Mutating a minibinder against a Helicobacter pylori DUF3519 protein

The target was a DUF3519 domain-containing protein from Helicobacter pylori, possibly just one domain of it. Its binding site combined a helical surface with neighbouring strands and loops, and the binder was a helical miniprotein of 64 residues.

Target sequence: HNYSEFKNDGLGAINKLLETKKGFVAGAFHKQGLGDIDLVWGKGGKDGYGLAHILERRMQNNKDLKQSEKEKYALSIVKSIPNIIHNGAFKRDSKNRAYIEYQGIKVGLKDNWMGDNLKNKWVITAYEDIRE

Starting binder sequence: MSDEELKQRLRRIFSVWASDEEVEAVVSDPRAIEILREYAEKRNPSDAELRKAFVKLLVKIESR

In silico complex, binder last:
């Protein structure tokens, strides 16, 4: 299901998908030079993607945090996505994977689905690298 | 560094993902600011490490 009422409303799209835990928002974000960017709930687990994947990975990778802290961290990353996309710079890594980076936080993008090229890019993941 | 330099740095780092209210709750808390100063001086943490510390302090502050 496309919650199209949240087109160009990134935070609204996030809140809706967090509430329903299903579906997507086509064009939840728009970035000059890239066009519309879709947001999906997706799935966790192996080959996970979307908000479900982001939440799962952020909590898995923060084993040193208490559960309430893990949840707050994961939600903070998710809620930052509109800010990262709006203010960040589009880049590609050494494996030609697309992302937008702002202040060390990365929003990973894809422009294909099951091998088919899509008009819109979509959010596959978001994270920040924690270094020592 | 001075308290003001530290607070300015922390506001910049935390505003990426936190509301103005959340940022100020942490940077205006004397105990939180001392913990962050000691961490910054002792470990020279990355922005990401400081954001994780911020989350821990914010959760503690909100649980009062």
């Amino acid at each position: 299901h496309n919650y199209s009422e949240f087109k160009n409303d990134g935070l609204g799209a996030i809140n809706k998908l967090l509430e329903t835990k299903k579906g997507f928002v086509a064009g939840a974000f728009h970035k000059q030079g890239l066009g519309d960017i879709d947001l999906v709930w997706g799935k966790g687990g192996k080959d996970g993607y979307g908000l479900a994947h982001i939440l799962e990975r952020r909590m898995q990778n923060n084993k040193d945090l208490k559960q309430s802290e893990k949840e707050k961290y994961a939600l903070s990353i998710v809620k930052s996505i509109p800010n990262i996309i709006h203010n960040g710079a589009f880049k590609r890594d050494s494996k030609n994977r697309a992302y937008i980076e702002y202040q060390g936080i990365k929003v990973g993008l894809k422009d294909n689905w099951m091998g088919d090229n899509l008009k819109n890019k979509w959010v596959i993941t978001a994270y920040e690298d924690i270094r020592e | 560094m001075s308290d003001e330099e530290l607070k300015q740095r922390l506001r910049r780092i935390f505003s990426v993902w936190a509301s103005d209210e959340e940022v100020e709750a942490v940077v205006s808390d004397p105990r939180a600011i001392e913990i962050l100063r000691e961490y910054a001086e002792k470990r020279n943490p990355s922005d990401a490490e400081l954001r994780k510390a911020f989350v821990k302090l914010l959760v503690k502050i909100e649980s009062r």

Every structure and binding outcome described here was computed, and none was measured.

In the starting model, the binder's fourth helix supplied most of the interface, running from target residues E128 and I130 past Y73 to L65, E69 and K72. From the first helix, binder V16 and W17 reached the target around S76, N83 and Q103, while binder E22, on the second helix, paired with target K72. Each mutant was made from the best design so far, called the reference, and compared with it.

The R12→G mutant was predicted to bind on par with the reference. Binder R12, on the first helix, only grazed target Q103, and glycine did the same. Removing the entire side chain made little difference, which suggested that the arginine had contributed little. The starting design remained the reference.

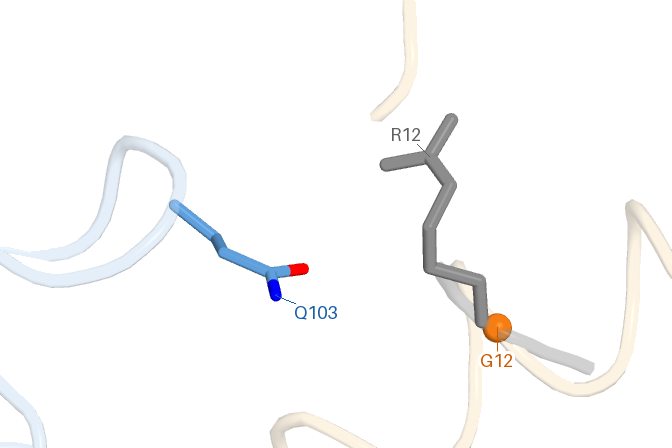
R12→G is shown near target Q103, with the old side chain in gray, the new residue in orange and the target's residues in blue. The close-ups each come from a single predicted structure, whose polar contacts are dashed; a bond that most other predictions lack is treated as absent in the text.

With E49→Q in place, the reference was expected to be matched as a binder. On the fourth helix, binder E49 lay at the fringe of target I130 and R131, as did the glutamine. An acid near an arginine can look useful, but no salt bridge had formed here, so neutralizing it apparently cost nothing. The mutation was not kept.

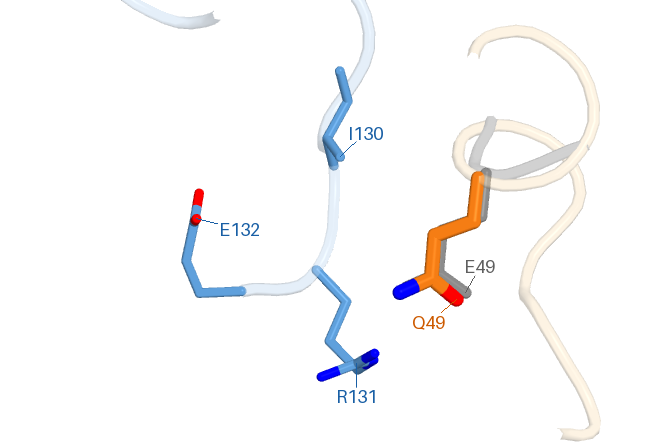
E49→Q is shown with target I130, R131 and E132.

The binder bearing V16→H was modelled as engaging the target less tightly than the reference did. Valine had packed against target Q103 and I105, with a backbone hydrogen bond to N83. Histidine kept that bond but leaned on target N83 and Y102 instead. Elsewhere, binder W17 lost target I77 and binder A48 lost target I130, although binder R51 gained packing against target I105. The larger, more polar ring may have unsettled the surrounding fit, and valine stayed.

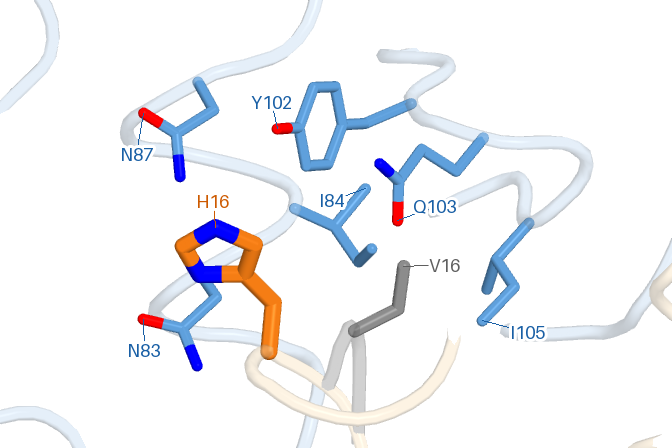
V16→H is shown among target N83, Y102, Q103 and I105.

The mutation K56→Q tended to worsen predicted binding. Both lysine and glutamine at this fourth-helix position rested against target L65 and E69, and binder R51 picked up contact with target I105, so the contacts did not explain the decline. One possibility was that lysine's positive charge suited the acidic E69 even without a salt bridge. Lysine was retained.

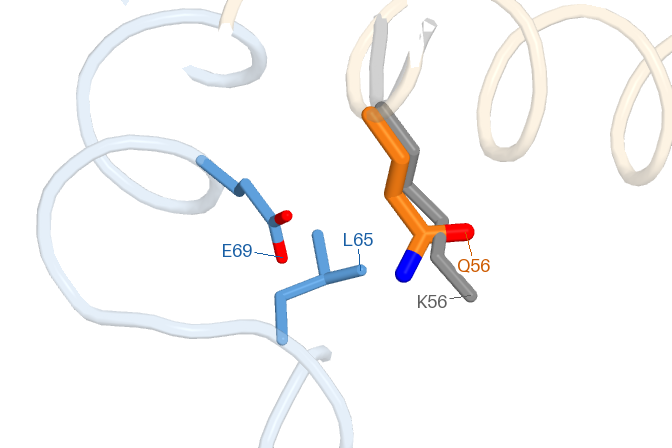
K56→Q is shown beside target L65 and E69.

With D47→R, the modelled association with the target seemed to improve. Binder D47, on the fourth helix, had made no lasting contact. Arginine packed against target Q103 and formed a salt bridge with target E132, while binder R51 gained a hydrogen bond to Q103. Replacing a short acid with a long, positive side chain plausibly supplied both the reach and the charge to engage E132. This mutant became the reference.

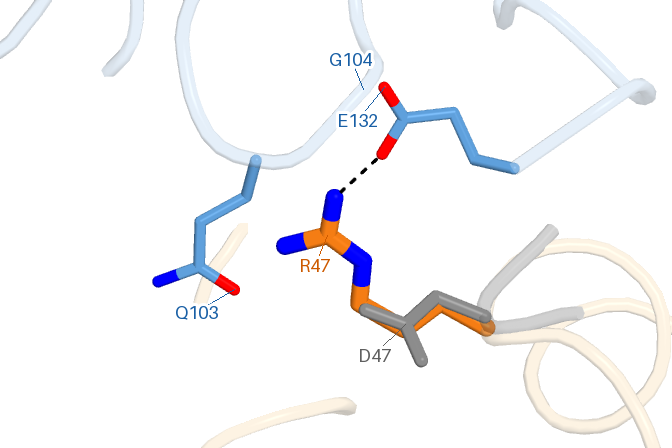
D47→R is shown with target Q103, G104 and E132.

The W17→I mutant was predicted to show far stronger binding than the reference. Tryptophan had spread from the first helix across target Y73, S76 and I77, whereas isoleucine packed only against S76. Binder R47 gained a hydrogen bond to target Q103 as binder R51 lost its recently acquired one. Binder V16 also lost target I105, and binder E62 lost a salt bridge with target K72.

These contacts did not account for so large a gain. Perhaps the bulky indole had hindered the seating of the binder, and a compact hydrophobic side chain fitted more easily. The new reference carried D47→R/W17→I.

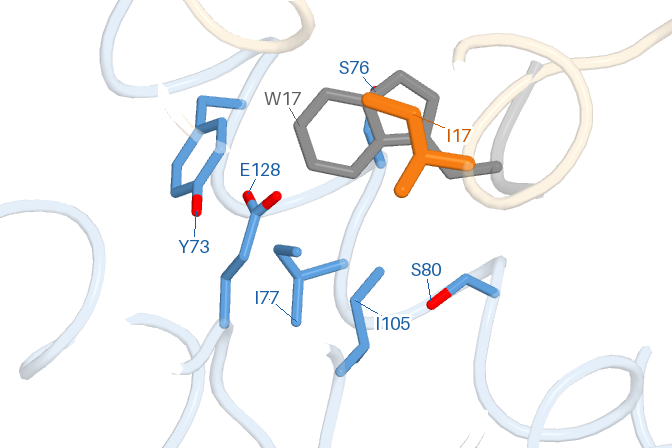
W17→I is shown among target Y73, S76, I77, S80, I105 and E128.

Once R51→E was introduced, the reference was expected to be the better binder by a wide margin. From the fourth helix, binder R51 had linked two parts of the target, hydrogen-bonding to the backbone of Q103 and forming a salt bridge with E128. With glutamate, the binder could not be placed reliably. A carboxylate cannot donate that hydrogen bond and would probably repel E128, so the mutation may have turned an anchor into an obstacle. Arginine stayed.

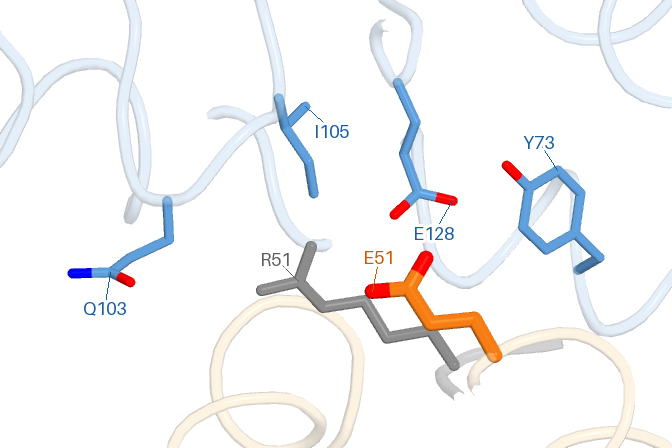
R51→E is shown with target Y73, Q103, I105 and E128.

The binder bearing I17→E was computed to engage the target far less tightly than the reference did. Isoleucine had rested against target S76, but the glutamate mutant had no dependable bound arrangement. With target I77 and I105 nearby, a carboxylate would presumably have had to shed water without finding a compensating charge. The mutation was discarded.

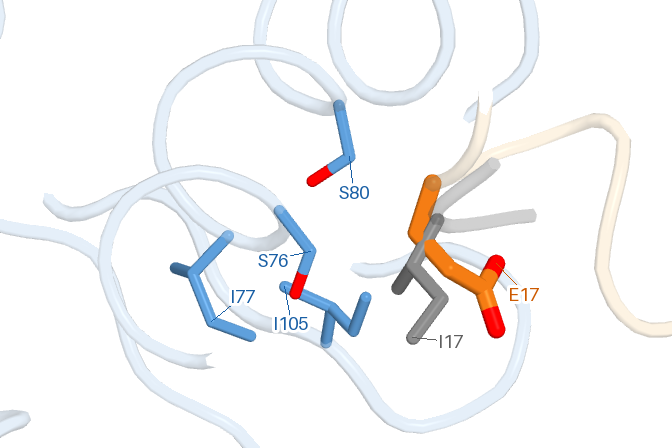
I17→E is shown near target S76, I77, S80 and I105.

The mutation V55→N greatly worsened predicted binding. Binder V55, on the fourth helix, had nestled against target E69, K72 and Y73. Asparagine made no stable contact, and the binder adopted a different pose. Charged residues such as glutamate and lysine have hydrocarbon stems, which together with a tyrosine ring can form a nonpolar seat. That seat probably suited valine much better than a polar amide, and the reference was unchanged.

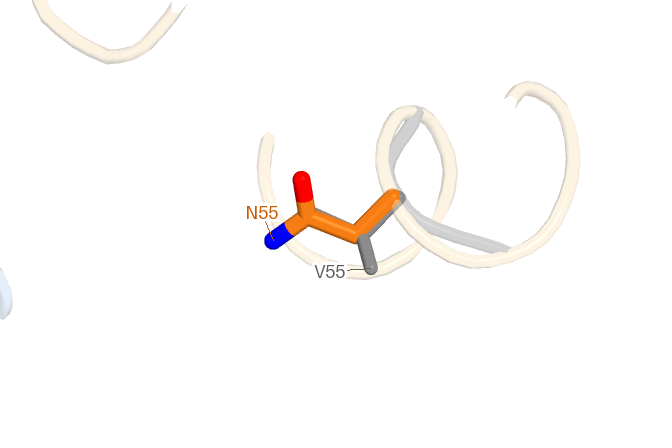
V55→N is shown with the old binder laid onto the new pose.

With E22→Q, the computed association seemed to hold. Binder E22 had formed a salt bridge with target K72, which glutamine merely brushed. Meanwhile binder E62, on the fourth helix, took up a salt bridge with the same lysine. One acid may have covered for the other, so the result did not show that pairing with K72 was worthless. The reference kept E22.

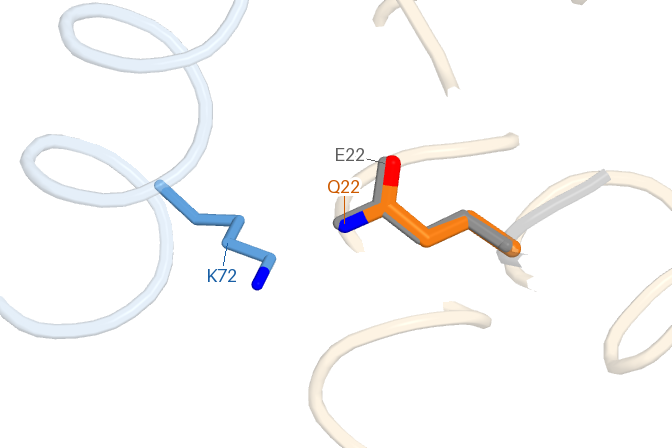
E22→Q is shown beside target K72.

The E49→K mutant was expected to bind about as well as the reference. Neither glutamate nor lysine at this binder position held a persistent contact with the target. The charge had now been both removed and reversed without a clear effect, which pointed to a position outside the working interface. The mutation was not carried forward.

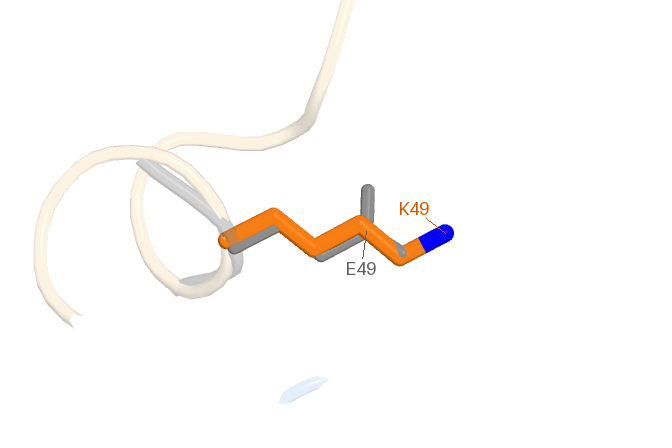
E49→K is shown with no target residue close enough to be drawn.

When K60→E was made, the mutant matched the reference in predicted binding. Binder K60 belonged to the fourth helix but did not steadily touch the target, and neither did glutamate. Lying on the main binding helix evidently did not make a residue important by itself. The reference stayed as it was.

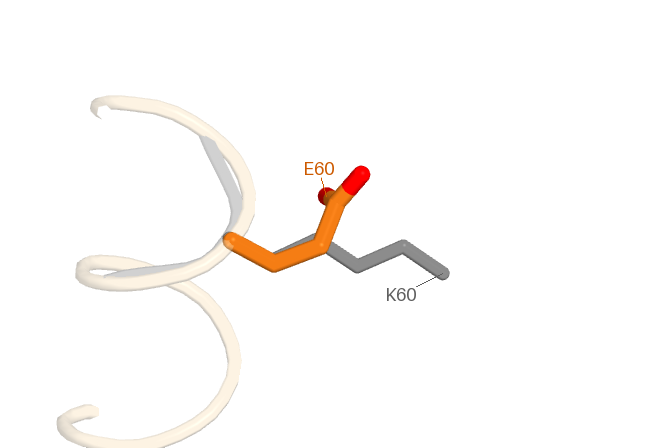
K60→E is shown with no target residue in drawing range.

The binder bearing E62→N was modelled as engaging the target about as tightly as the reference did. In the reference, binder E62 only skimmed target K72. Asparagine had no consistent contact, and binder L58 also lost its packing against that lysine. These contacts appeared dispensable, perhaps because binder E22 still supplied a partner for K72. The mutation was not adopted.

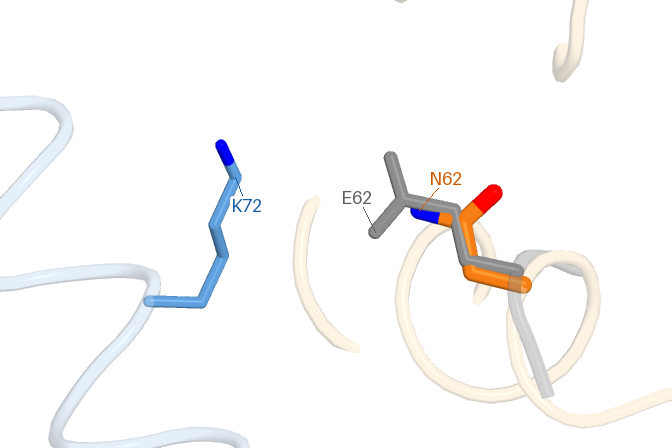
Binder E62→N is shown near target K72.

The mutation K52→L tended to leave predicted binding alone. From the fourth helix, binder K52 had engaged a target loop through a hydrogen bond to N62, a salt bridge with D64 and packing against L65. Leucine kept only the L65 contact, while binder V59 gained packing against target S68. Exposed polar interactions compete with water and often bring little net benefit, which may be why nonpolar packing could stand in for them. Lysine remained in the reference.

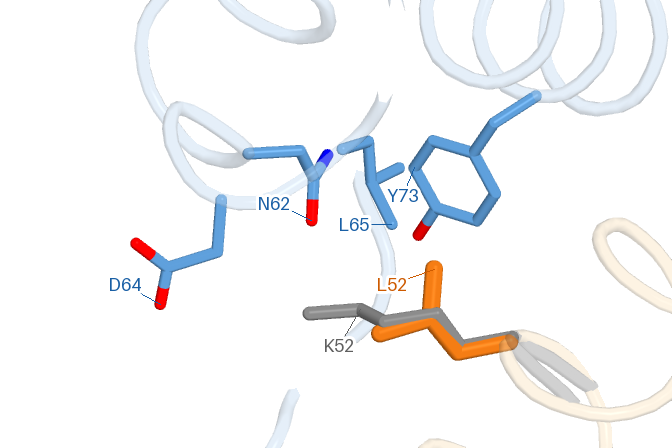
K52→L is shown with target N62, D64, L65 and Y73.

With L58→I, the modelled association appeared to hold steady. Both side chains lay against target K72 from the binder's fourth helix. Leucine and isoleucine share their size and hydrophobic character but branch at different carbons, and this contact seemed indifferent to that change of shape. Leucine was retained.

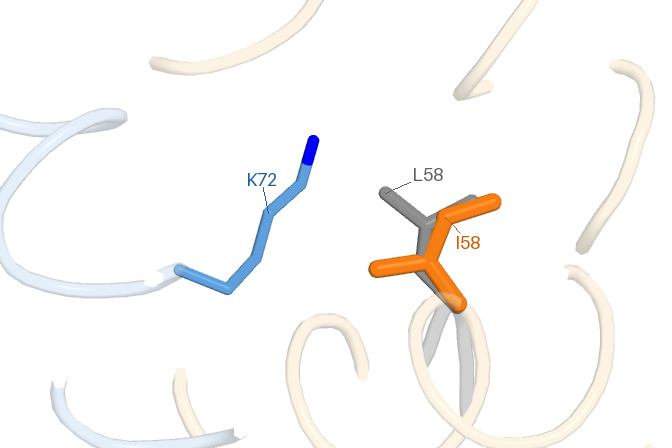
L58→I is shown beside target K72.

The A48→M mutant was predicted to show binding comparable to that of the reference. Binder A48, on the fourth helix, had packed against target E128 and I130, with a backbone hydrogen bond to E128. Methionine preserved the packing, but the backbone bond went to target E132, and binder K52 shifted its packing from target L65 to Y73. There was apparently room for a longer side chain but no reward for it, so alanine stayed.

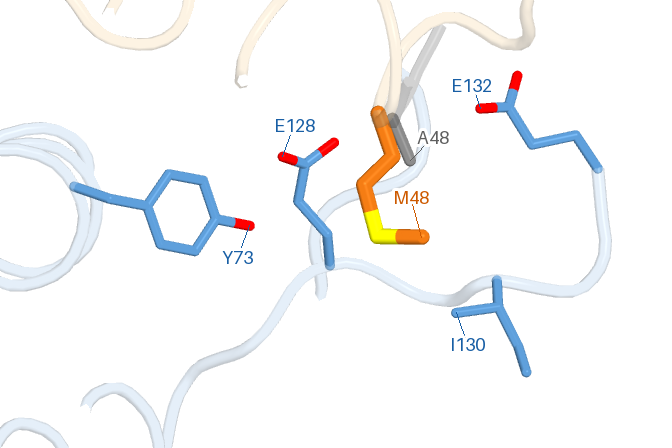
A48→M is shown among target Y73, E128, I130 and E132.

With I17→Q in place, the reference was expected to be the better binder. Glutamine packed against target S76 just as isoleucine had, and binder E62 gained a salt bridge with target K72, so the contacts alone did not explain the loss. Taken with the tryptophan and glutamate results, it suggested a preference for a compact nonpolar side chain, with a neutral amide less damaging than an acid. Isoleucine was kept.

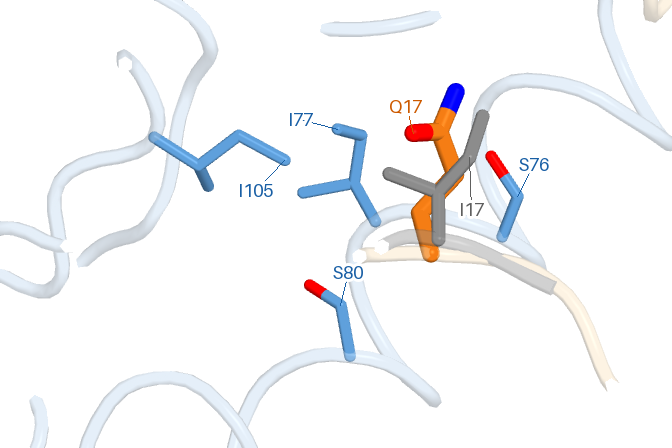
I17→Q is shown near target S76, I77, S80 and I105.

The binder bearing V55→E was computed to engage the target far less tightly than the reference did. Valine's packing against target E69, K72 and Y73 disappeared, glutamate found no stable partner, and the pose changed. Repulsion from E69 may have contributed, but neutral asparagine had fared similarly, so loss of nonpolar packing was the likelier shared cause. Valine stayed.

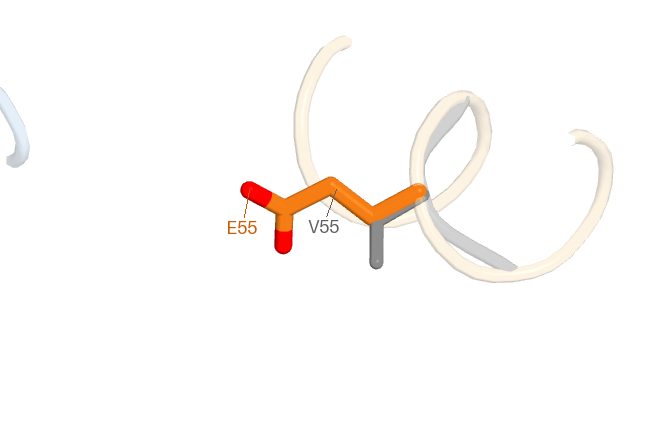
V55→E is shown with the old binder laid onto the new pose.

The mutation R47→F tended to worsen predicted binding. Phenylalanine still packed against target Q103 but gave up arginine's hydrogen bond to it, along with the packing and salt bridge at target E132. Binder E62 gained a salt bridge with target K72, which evidently did not compensate. Since both aspartate and phenylalanine fared worse than arginine, its advantage probably lay in positive charge and hydrogen bonding more than in bulk. The reference kept R47.

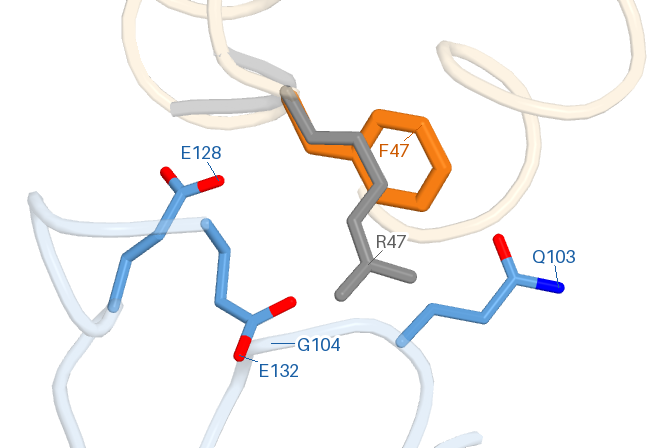
R47→F is shown with target Q103, G104, E128 and E132.

The best design overall carried D47→R/W17→I. It was predicted to bind far better than the starting design, and its interface was modelled with confidence.

Final binder sequence: MSDEELKQRLRRIFSVIASDEEVEAVVSDPRAIEILREYAEKRNPSRAELRKAFVKLLVKIESR

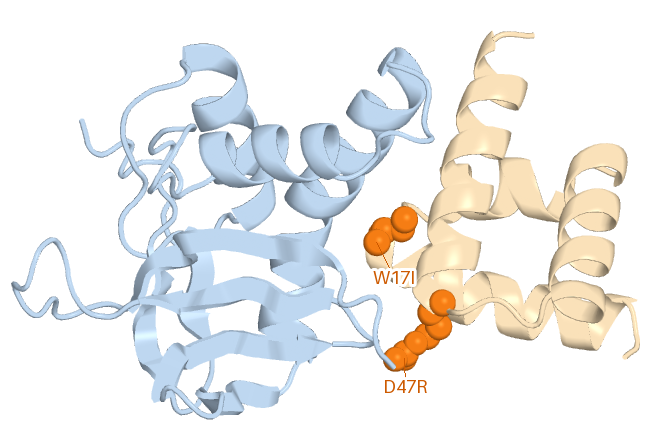
The final complex is shown with the target in pale blue, the binder in pale orange and the side chains that differ from the start as orange spheres.

For this target, the predictions favored compact hydrophobic side chains at binder positions 17 and 55, with isoleucine against target S76 and valine against target E69, K72 and Y73. They also favored arginines at binder positions 47 and 51, both hydrogen-bonding to target Q103 and pairing with target E132 and E128, respectively. On the binder, valine was preferred to histidine at 16, and lysine to glutamine at 56.

The predictions weighed most heavily against glutamate at binder positions 17, 51 or 55, asparagine at 55 and tryptophan at 17, and less heavily against glutamine at 17 and aspartate or phenylalanine at 47. Binder positions 12, 22, 48, 49, 52, 58, 60 and 62 tolerated the mutations tried, one at a time, with no clear change in predicted binding.